# Side-chain preferences of a nanobody against a Saccharothrix secreted protein

The target is a secreted protein from Saccharothrix, and the sequence used may represent one domain of it. The site lies across a set of β-strands, with adjoining loops and a helix. The binder is a nanobody of 118 residues, numbered sequentially along the chain rather than by an antibody scheme.

Target sequence: MPPVDAECYVCSSASGERLHLWLKALPGGGVWAWLAESALPAVEFTREESDRLLTLWADLRRMLHAGESSDQLRCVVVTEVDSRQRTVLVYGLQEGFITYWRVGEPRDPVLLDLNAMDELIEAWTDVRT

Starting design: QVQLQESGGGLVQAGGSLRLSCAGSGRTSGLVIMAWFRQAPGKEREFVSSIDLDNGETVYRDSVKGRFTIARDNAANAVYLQMNSLKPEDTAVYYCAAVDEEQNLLYWGQGTQVTVSS

Predicted starting complex, target first:
């Protein structure tokens, strides 16, 4: 369950699925993030991990806008400070959409079009400011 | 660059067992997780199991828990998937994947066919 002070951002996937991303700022520029449609727990990004995610999102958004596709999957690895468990977020670039999934997630990948990517980048950036 | 090579696929009767292997080569120093995915005809590729190469923690898809076991051999840069009590619905091409934290990339193998006959 999201903490009381987390904010919910709603976006639509390219397939029309409504997604509820809960975000909360963490000390030192980190971000707590939880996708309500995920069977997996929330992820706590450090500042550095959050910066890597935003950089990847910006690159993917730029390539998507240019109509590119790629067989190379990209990822961001987030390491829990206390448990040292790793969370792997995986992104693919198809013609017309970005695929997003998390290693271990039993659901199908989320499909993100340009509008969804812009909404995610804005939400994440807003939480950090 | 990392290359992944799967082996051990084949045809087996329901209730049988197979052991898949995946060997990694190339620049493997950044690898932190290795995983198995599978893709049945007409379906999307789905996660099966993963193992953390540093601490040995494993994750399994619910439908394979108790039947499949992932294990690692860090000296050989390899992982195995022991598949027991196989069912026809386990029929798929099984892909090895490796996660490189330094390069922010996920690599795929070429896949190995597993066919479970009823």
């Amino acid at each position: 369950m999201p903490p009381v002070d987390a904010e919910c951002y709603v976006c639509s996937s390219a397939s029309g699925e409504r997604l509820h991303l809960w975000l909360k700022a963490l000390p030192g520029g980190g971000v707590w993030a939880w996708l309500a449609e995920s069977a997996l727990p929330a992820v706590e990004f450090t500042r550095e991990e959050s910066d890597r995610l935003l950089t990847l999102w910006a690159d993917l958004r730029r390539m998507l806008h240019a109509g590119e596709s790629s067989d190379q999957l990209r990822c961001v690895v987030v390491t829990e400070v206390d448990s040292r468990q790793r969370t792997v977020l995986v992104y693919g670039l198809q013609e017309g959409f970005i695929t997003y999934w998390r290693v271990g997630e039993p659901r199908d990948p989320v499909l993100l079009d340009l509008n969804a990517m812009d909404e995610l980048i804005e939400a994440w950036t807003d939480v950090r400011t | 660059q990392v290359q992944l090579q799967e082996s051990g696929g084949g045809l087996v009767q329901a209730g049988g067992s197979l052991r898949l292997s995946c060997a990694g080569s190339g620049r493997t120093s950044g690898l932190v997780i290795m995983a198995w995915f599978r893709q049945a005809p007409g379906k999307e590729r789905e996660f099966v199991s993963s193992i953390d190469l540093d601490n040995g923690e494993t994750v399994y898809r619910d439908s394979v828990k108790g039947r499949f076991t992932i294990a690692r051999d860090n000296a050989a840069n390899a992982v195995y998937l022991q598949m027991n009590s196989l069912k026809p619905e386990d029929t798929a091409v099984y892909y090895c994947a490796a996660v490189d934290e330094e390069q922010n990339l996920l690599y795929w193998g070429q896949g190995t066919q597993v066919t479970v006959s009823s």

All structures and outcomes here are computational predictions, untested by experiment. Each variant is made from, and compared with, the best design so far, called the incumbent. Substitutions always refer to the binder.

## V to L at position 99 and L to Y at position 106

In CDR3, V99 rests on target V88, while L106 lies against target L73, V90 and W101 and pairs its backbone with L73. The variant ranks far worse and cannot be placed reliably on the target. Larger side chains may crowd this hydrophobic surface, though neither substitution is tested alone.

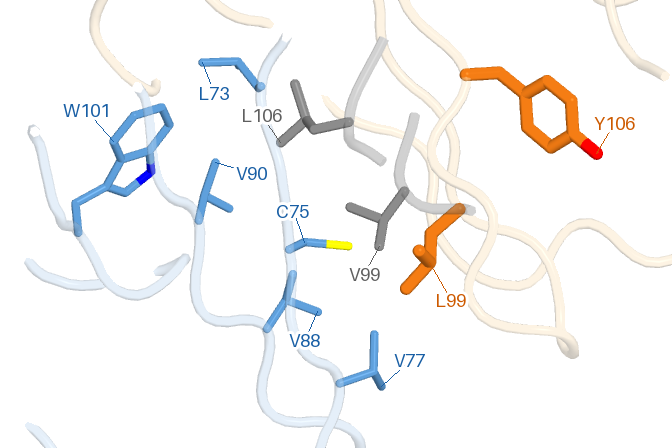
V to L at 99 and L to Y at 106 near target L73, V88, V90 and W101, with old side chains gray, new ones orange and target residues blue. Only one of the repeated predictions is pictured each time, with dashes for its possible hydrogen bonds; the discussion ignores those that don't recur across predictions.

## N to G at position 55 and L to A at position 106

N55 in CDR2 only grazes target R84, whereas L106 covers the hydrophobic patch at target L73. The pair is predicted to be strongly deleterious, and no dependable binding mode emerges. Lost nonpolar contact or a more flexible CDR2 could be responsible.

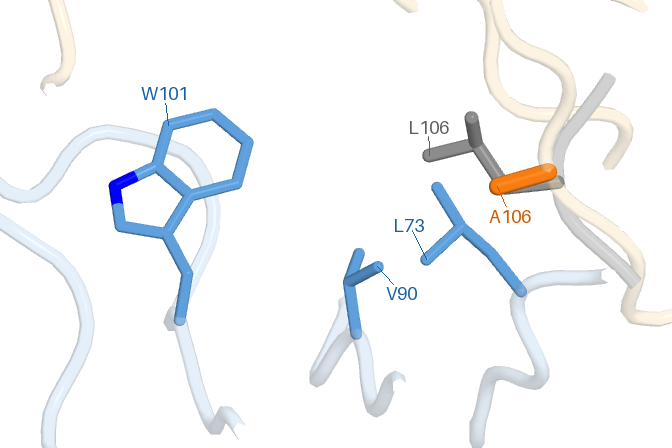
L to A at 106 beside target L73, V90 and W101.

## V to I at position 32, E to D at position 57 and L to A at position 106

V32 in CDR1 lies against target R86, E57 in CDR2 hydrogen-bonds to target Q85, and L106 contacts target L73, V90 and W101. The modelled interaction gets weaker, and the binder shifts. I32 still meets R86, but the shorter D57 has no stable partner and A106 retains only L73. Framework F47 also leaves target V103 and G104, and new contacts elsewhere apparently fail to compensate.

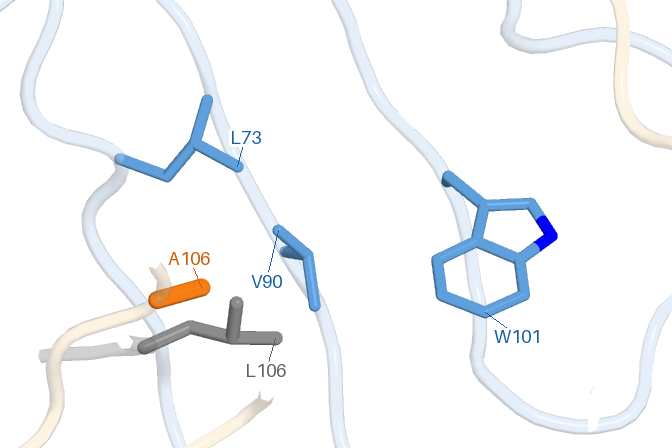
L to A at 106 with target L73, V90 and W101.

## V to L at position 32, E to P at position 57 and D to N at position 100

V32 contacts target R86, E57 bonds to target Q85, and D100 in CDR3 brushes target C75. This variant ranks much worse, with no credible placement. Proline constrains the backbone and leucine changes the shape presented to R86, but their effects cannot be separated.

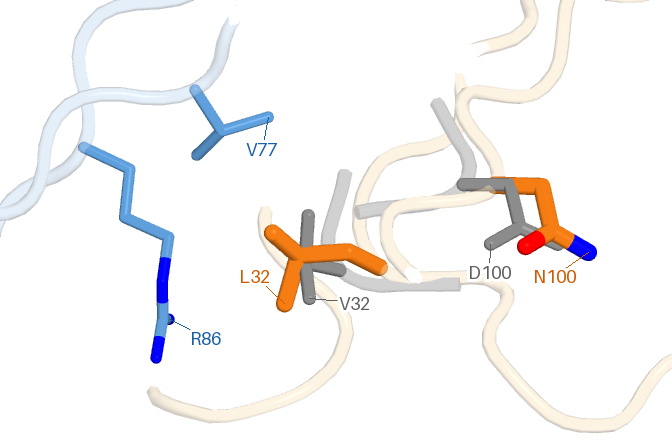
V to L at 32 and D to N at 100, with target V77 and R86.

## D to K at position 54 and N to Y at position 104

D54 in CDR2 forms a salt bridge with target R86, and N104 in CDR3 pairs its backbone with target C75. The combination is predicted to be neutral. K54 scarcely reaches R86, while Y104 keeps the backbone bond and both lies against and hydrogen-bonds to target R52 on the helix. A gain may offset a loss, or both may matter little.

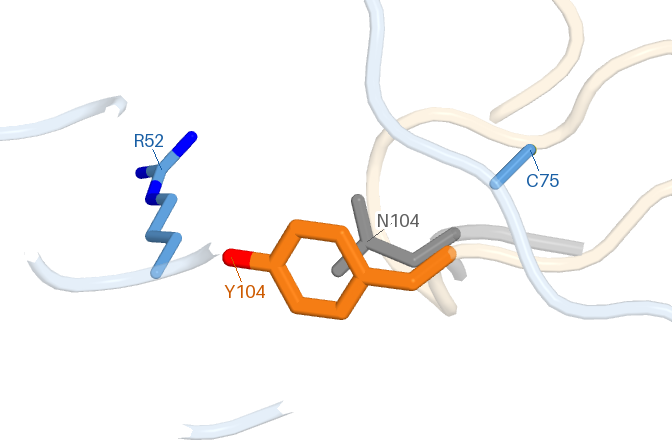
N to Y at 104 beside target R52 and C75.

## V to S at position 32, D to N at position 54 and L to A at position 105

V32 and D54 both engage target R86, and L105 in CDR3 leans on target Q72. The modelled interaction becomes much weaker, leaving the binder's position uncertain. Removing nonpolar surface and a charge together may strip away too much support.

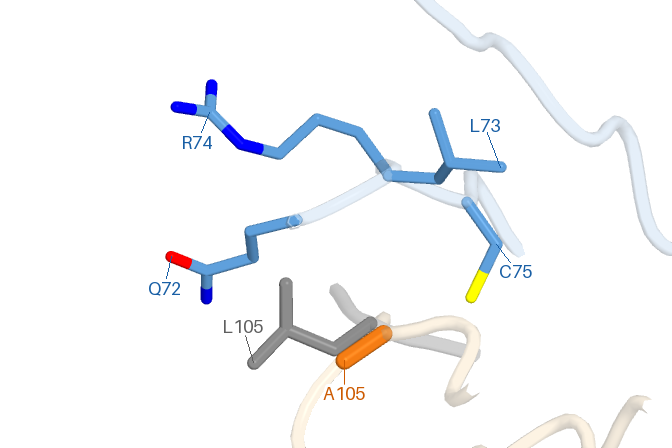
L to A at 105 near target Q72, L73, R74 and C75.

## D to I at position 54 and D to N at position 100

D54 pairs with the charge of target R86, while D100 makes only glancing contact with target C75. The ranking is essentially unchanged, so the starting design remains the incumbent. I54 now rests against R86, N100 stays peripheral, and binder L105 picks up target R74. The salt bridge at position 54 therefore appears dispensable.

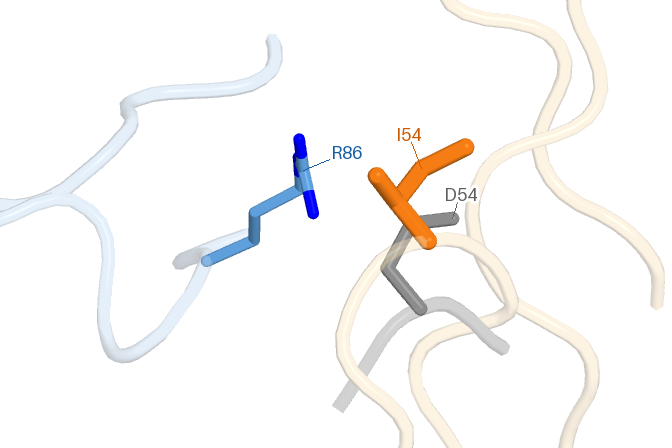
D to I at 54 beside target R86.

## D to M at position 52, L to I at position 105 and L to F at position 106

D52 in CDR2 also forms a salt bridge with target R86. L105 touches target Q72, and L106 sits on the patch around target L73. The set is predicted to be highly deleterious and yields no trustworthy complex. Either the missing charge or the reshaped CDR3 could explain this.

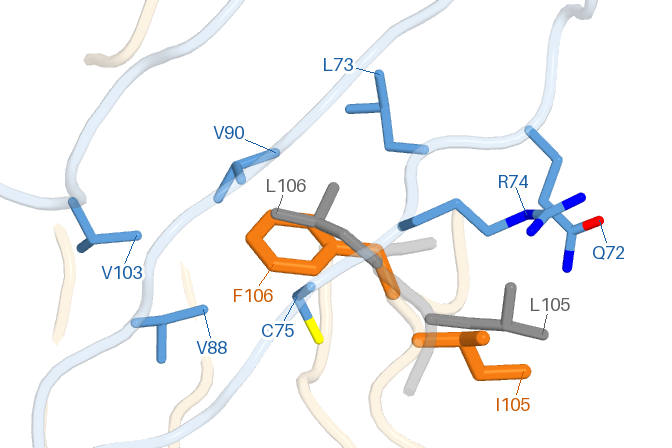
L to I at 105 and L to F at 106 near target Q72, L73, C75 and V90.

## V to M at position 99, N to W at position 104 and L to D at position 105

V99 touches target V88, N104 holds target C75 through the backbone, and L105 rests on target Q72. The modelled interaction gets stronger, and this variant becomes the incumbent.

M99 spans target C75 and V88. W104 keeps the backbone bond while covering target T55, L56 and R74, and D105 adds a salt bridge to R74. Framework contacts also rearrange, with F37 moving from target W101 to L73. Broader packing and complementary charge plausibly help, although no single substitution can be credited.

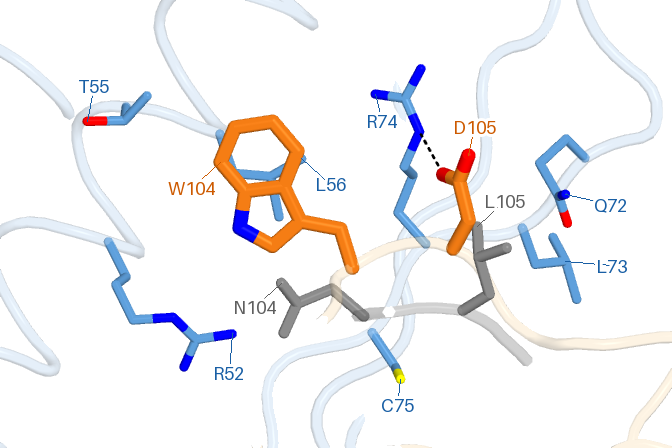
N to W at 104 and L to D at 105 with target T55, L56, Q72 and R74.

## Q to W at position 103 and W to E at position 104

Q103 in CDR3 skims target R52 and C75, while W104 covers target T55, L56 and R74. The variant ranks worse. W103 remains marginal, and E104 gains a salt bridge to R74 but gives up the helix packing and approaches target D59. Lost nonpolar contact and repulsion between the acids probably outweigh the new bridge.

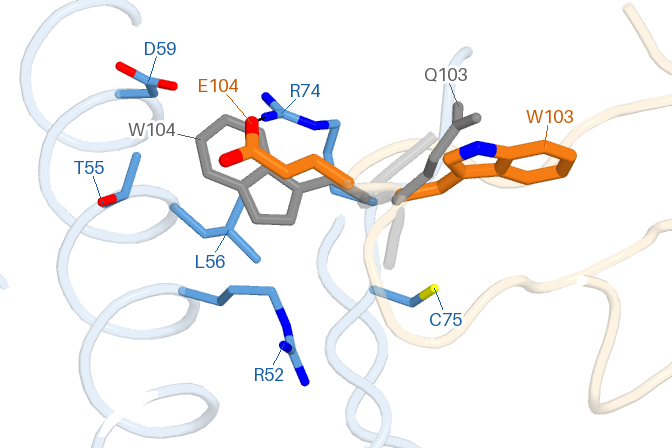
Q to W at 103 and W to E at 104 near target T55, L56, D59 and R74.

## I to R at position 33 and D to N at position 54

I33 in CDR1 lies against target R86, with which D54 forms its salt bridge. The predicted effect is severely deleterious, with no well-defined complex. Since position 54 tolerates losing its charge in other variants, an arginine placed beside R86 is the likelier cause.

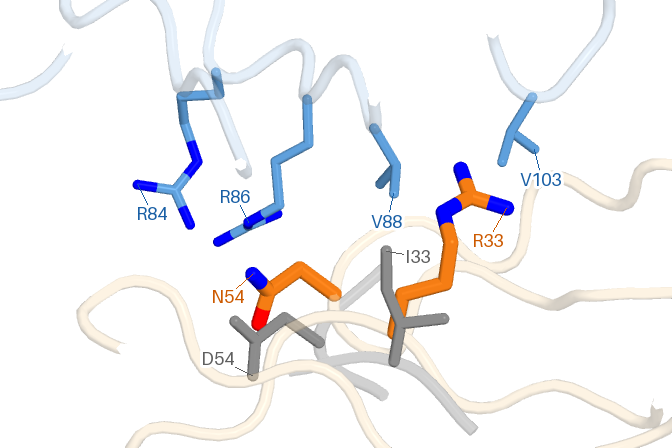
I to R at 33 and D to N at 54 near target R84, R86 and V88.

## M to F at position 99

M99 lies across target C75 and V88. With this substitution alone, the modelled interaction gets much weaker. F99 touches C75 and V77 but leaves V88. Binder E101 gains a salt bridge to target R86, while framework W108 loses a hydrogen bond to target Q72. A rigid ring seems to fit this space less well than flexible methionine.

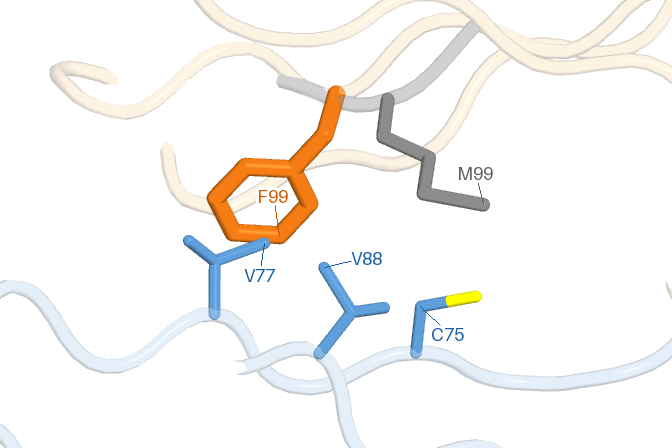
M to F at 99 among target C75, V77 and V88.

## E to H at position 57 and W to I at position 104

E57 hydrogen-bonds to target Q85, and W104 rests on target T55, L56 and R74. The pair is predicted to be beneficial and is carried into the new incumbent. H57 has no persistent contact, I104 meets target R52 and L56 while keeping the backbone bond to C75, and binder E101 bridges to target R86. A compact hydrophobic residue may suit the helix, but its contribution is not isolated.

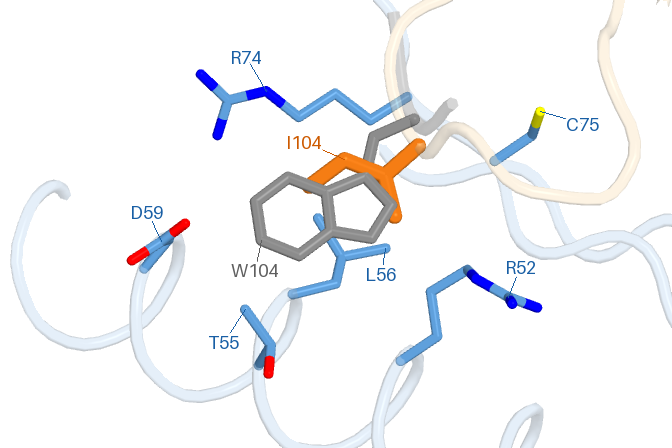
W to I at 104 beside target R52, T55, L56 and R74.

## V to Q at position 32

V32 sits against target R86. The variant ranks far below the incumbent. Q32 still touches R86, so the contacts do not explain the drop. Valine's compact, nonpolar shape may matter to the fit of CDR1.

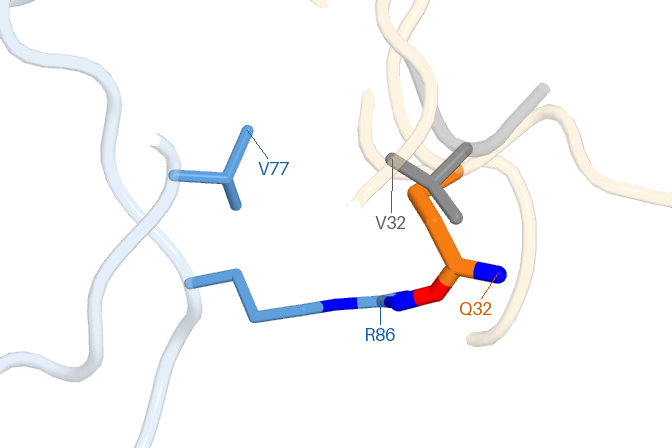
V to Q at 32 near target V77 and R86.

## L to N at position 106

In the incumbent, L106 has come to lie against target R74 and C75. The modelled interaction gets stronger, and the substitution is kept. N106 hydrogen-bonds to the backbone of C75, while binder I104 loses its own bond there. Binder V32, I33 and F37 gain contacts with target V77, V88 and C75, respectively. The amide probably satisfies the strand's backbone, which a leucine side chain cannot do, and lets the binder settle closer.

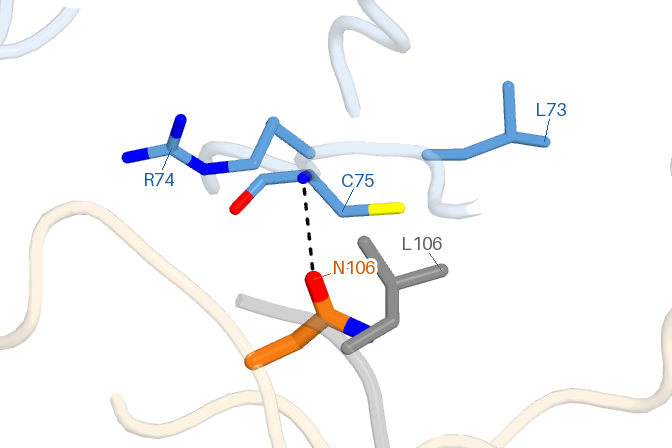
L to N at 106 beside target L73, R74 and C75.

## D to P at position 52, N to P at position 55 and I to A at position 104

D52 and N55 now hydrogen-bond to target Q85, D52 also bridges to target R86, and I104 touches target R52 and T55. This combination ranks much worse. The prolines make almost no contact, A104 retains only R52, and binder V32 and D54 both lose R86. A distorted CDR2 is a plausible cause, perhaps compounded by reduced helix packing.

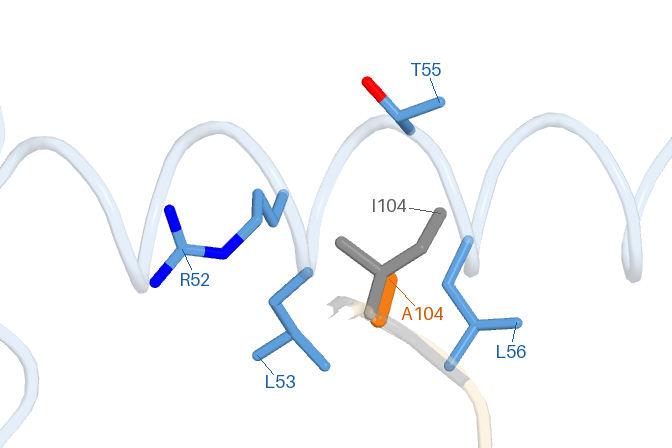
I to A at 104 near target R52, T55 and L56.

## D to N at position 105

D105 lies against target R74 and forms a salt bridge with it. The substitution is predicted to be neutral and is not retained. N105 has no lasting contact, and framework W108 loses its hydrogen bond to the backbone of target L73. The bridge apparently contributes little, perhaps because water competes for both charges.

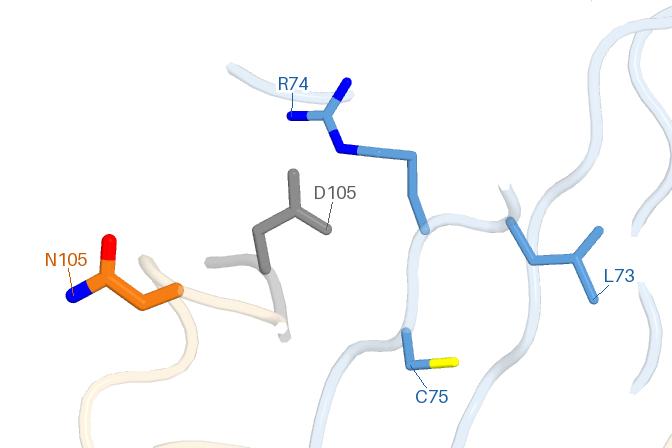
D to N at 105 with target L73, R74 and C75.

## H to E at position 57, I to N at position 104 and D to F at position 105

H57 now rests on target Q85, I104 on target R52 and T55, and D105 pairs with target R74. The modelled interaction is far weaker, and the binder finds no reliable orientation. Because E57 and N104 both occur in the starting design, the bulky F105 or the changed context may be responsible.

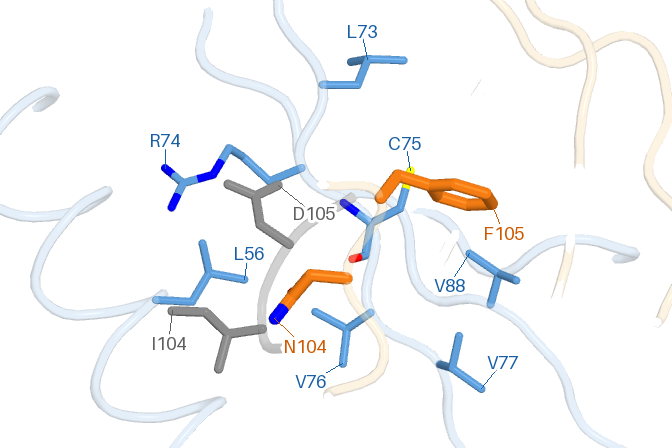
I to N at 104 and D to F at 105, overlaid on the incumbent's pose near target L56, R74 and C75.

## The resulting design and what the target favors

The best design carries five substitutions: E to H at position 57, V to M at 99, N to I at 104, L to D at 105 and L to N at 106. It ranks far better than the starting design, and its interface is predicted with confidence.

Final design: QVQLQESGGGLVQAGGSLRLSCAGSGRTSGLVIMAWFRQAPGKEREFVSSIDLDNGHTVYRDSVKGRFTIARDNAANAVYLQMNSLKPEDTAVYYCAAMDEEQIDNYWGQGTQVTVSS

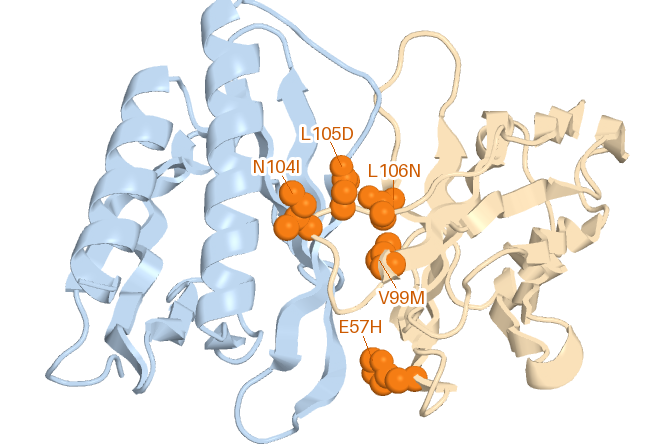
The final complex, with the target pale blue, the binder pale orange and side chains that differ from the start as orange spheres.

The predictions favor close, moderately sized hydrophobic packing on the target's strands. Binder V32, I33 and M99 cover target V77 and V88, while framework F37 and F47 cover L73, V90, W101 and V103. The clearest single-substitution evidence supports valine over glutamine at binder position 32, methionine over phenylalanine at 99 and, in the final arrangement, asparagine at 106 to bond with the backbone of target C75.

At position 104, the better designs present a substantial hydrophobic side chain to the target helix around R52, T55 and L56. Binder D52, D54 and E101 surround target R86, and D105 meets R74, although the charges at 54 and 105 appear optional. The predictions also argue against an acid at 104 near target D59, arginine at 33, prolines in CDR2 and alanine or aromatic residues at 106, though each of these is seen only alongside other substitutions.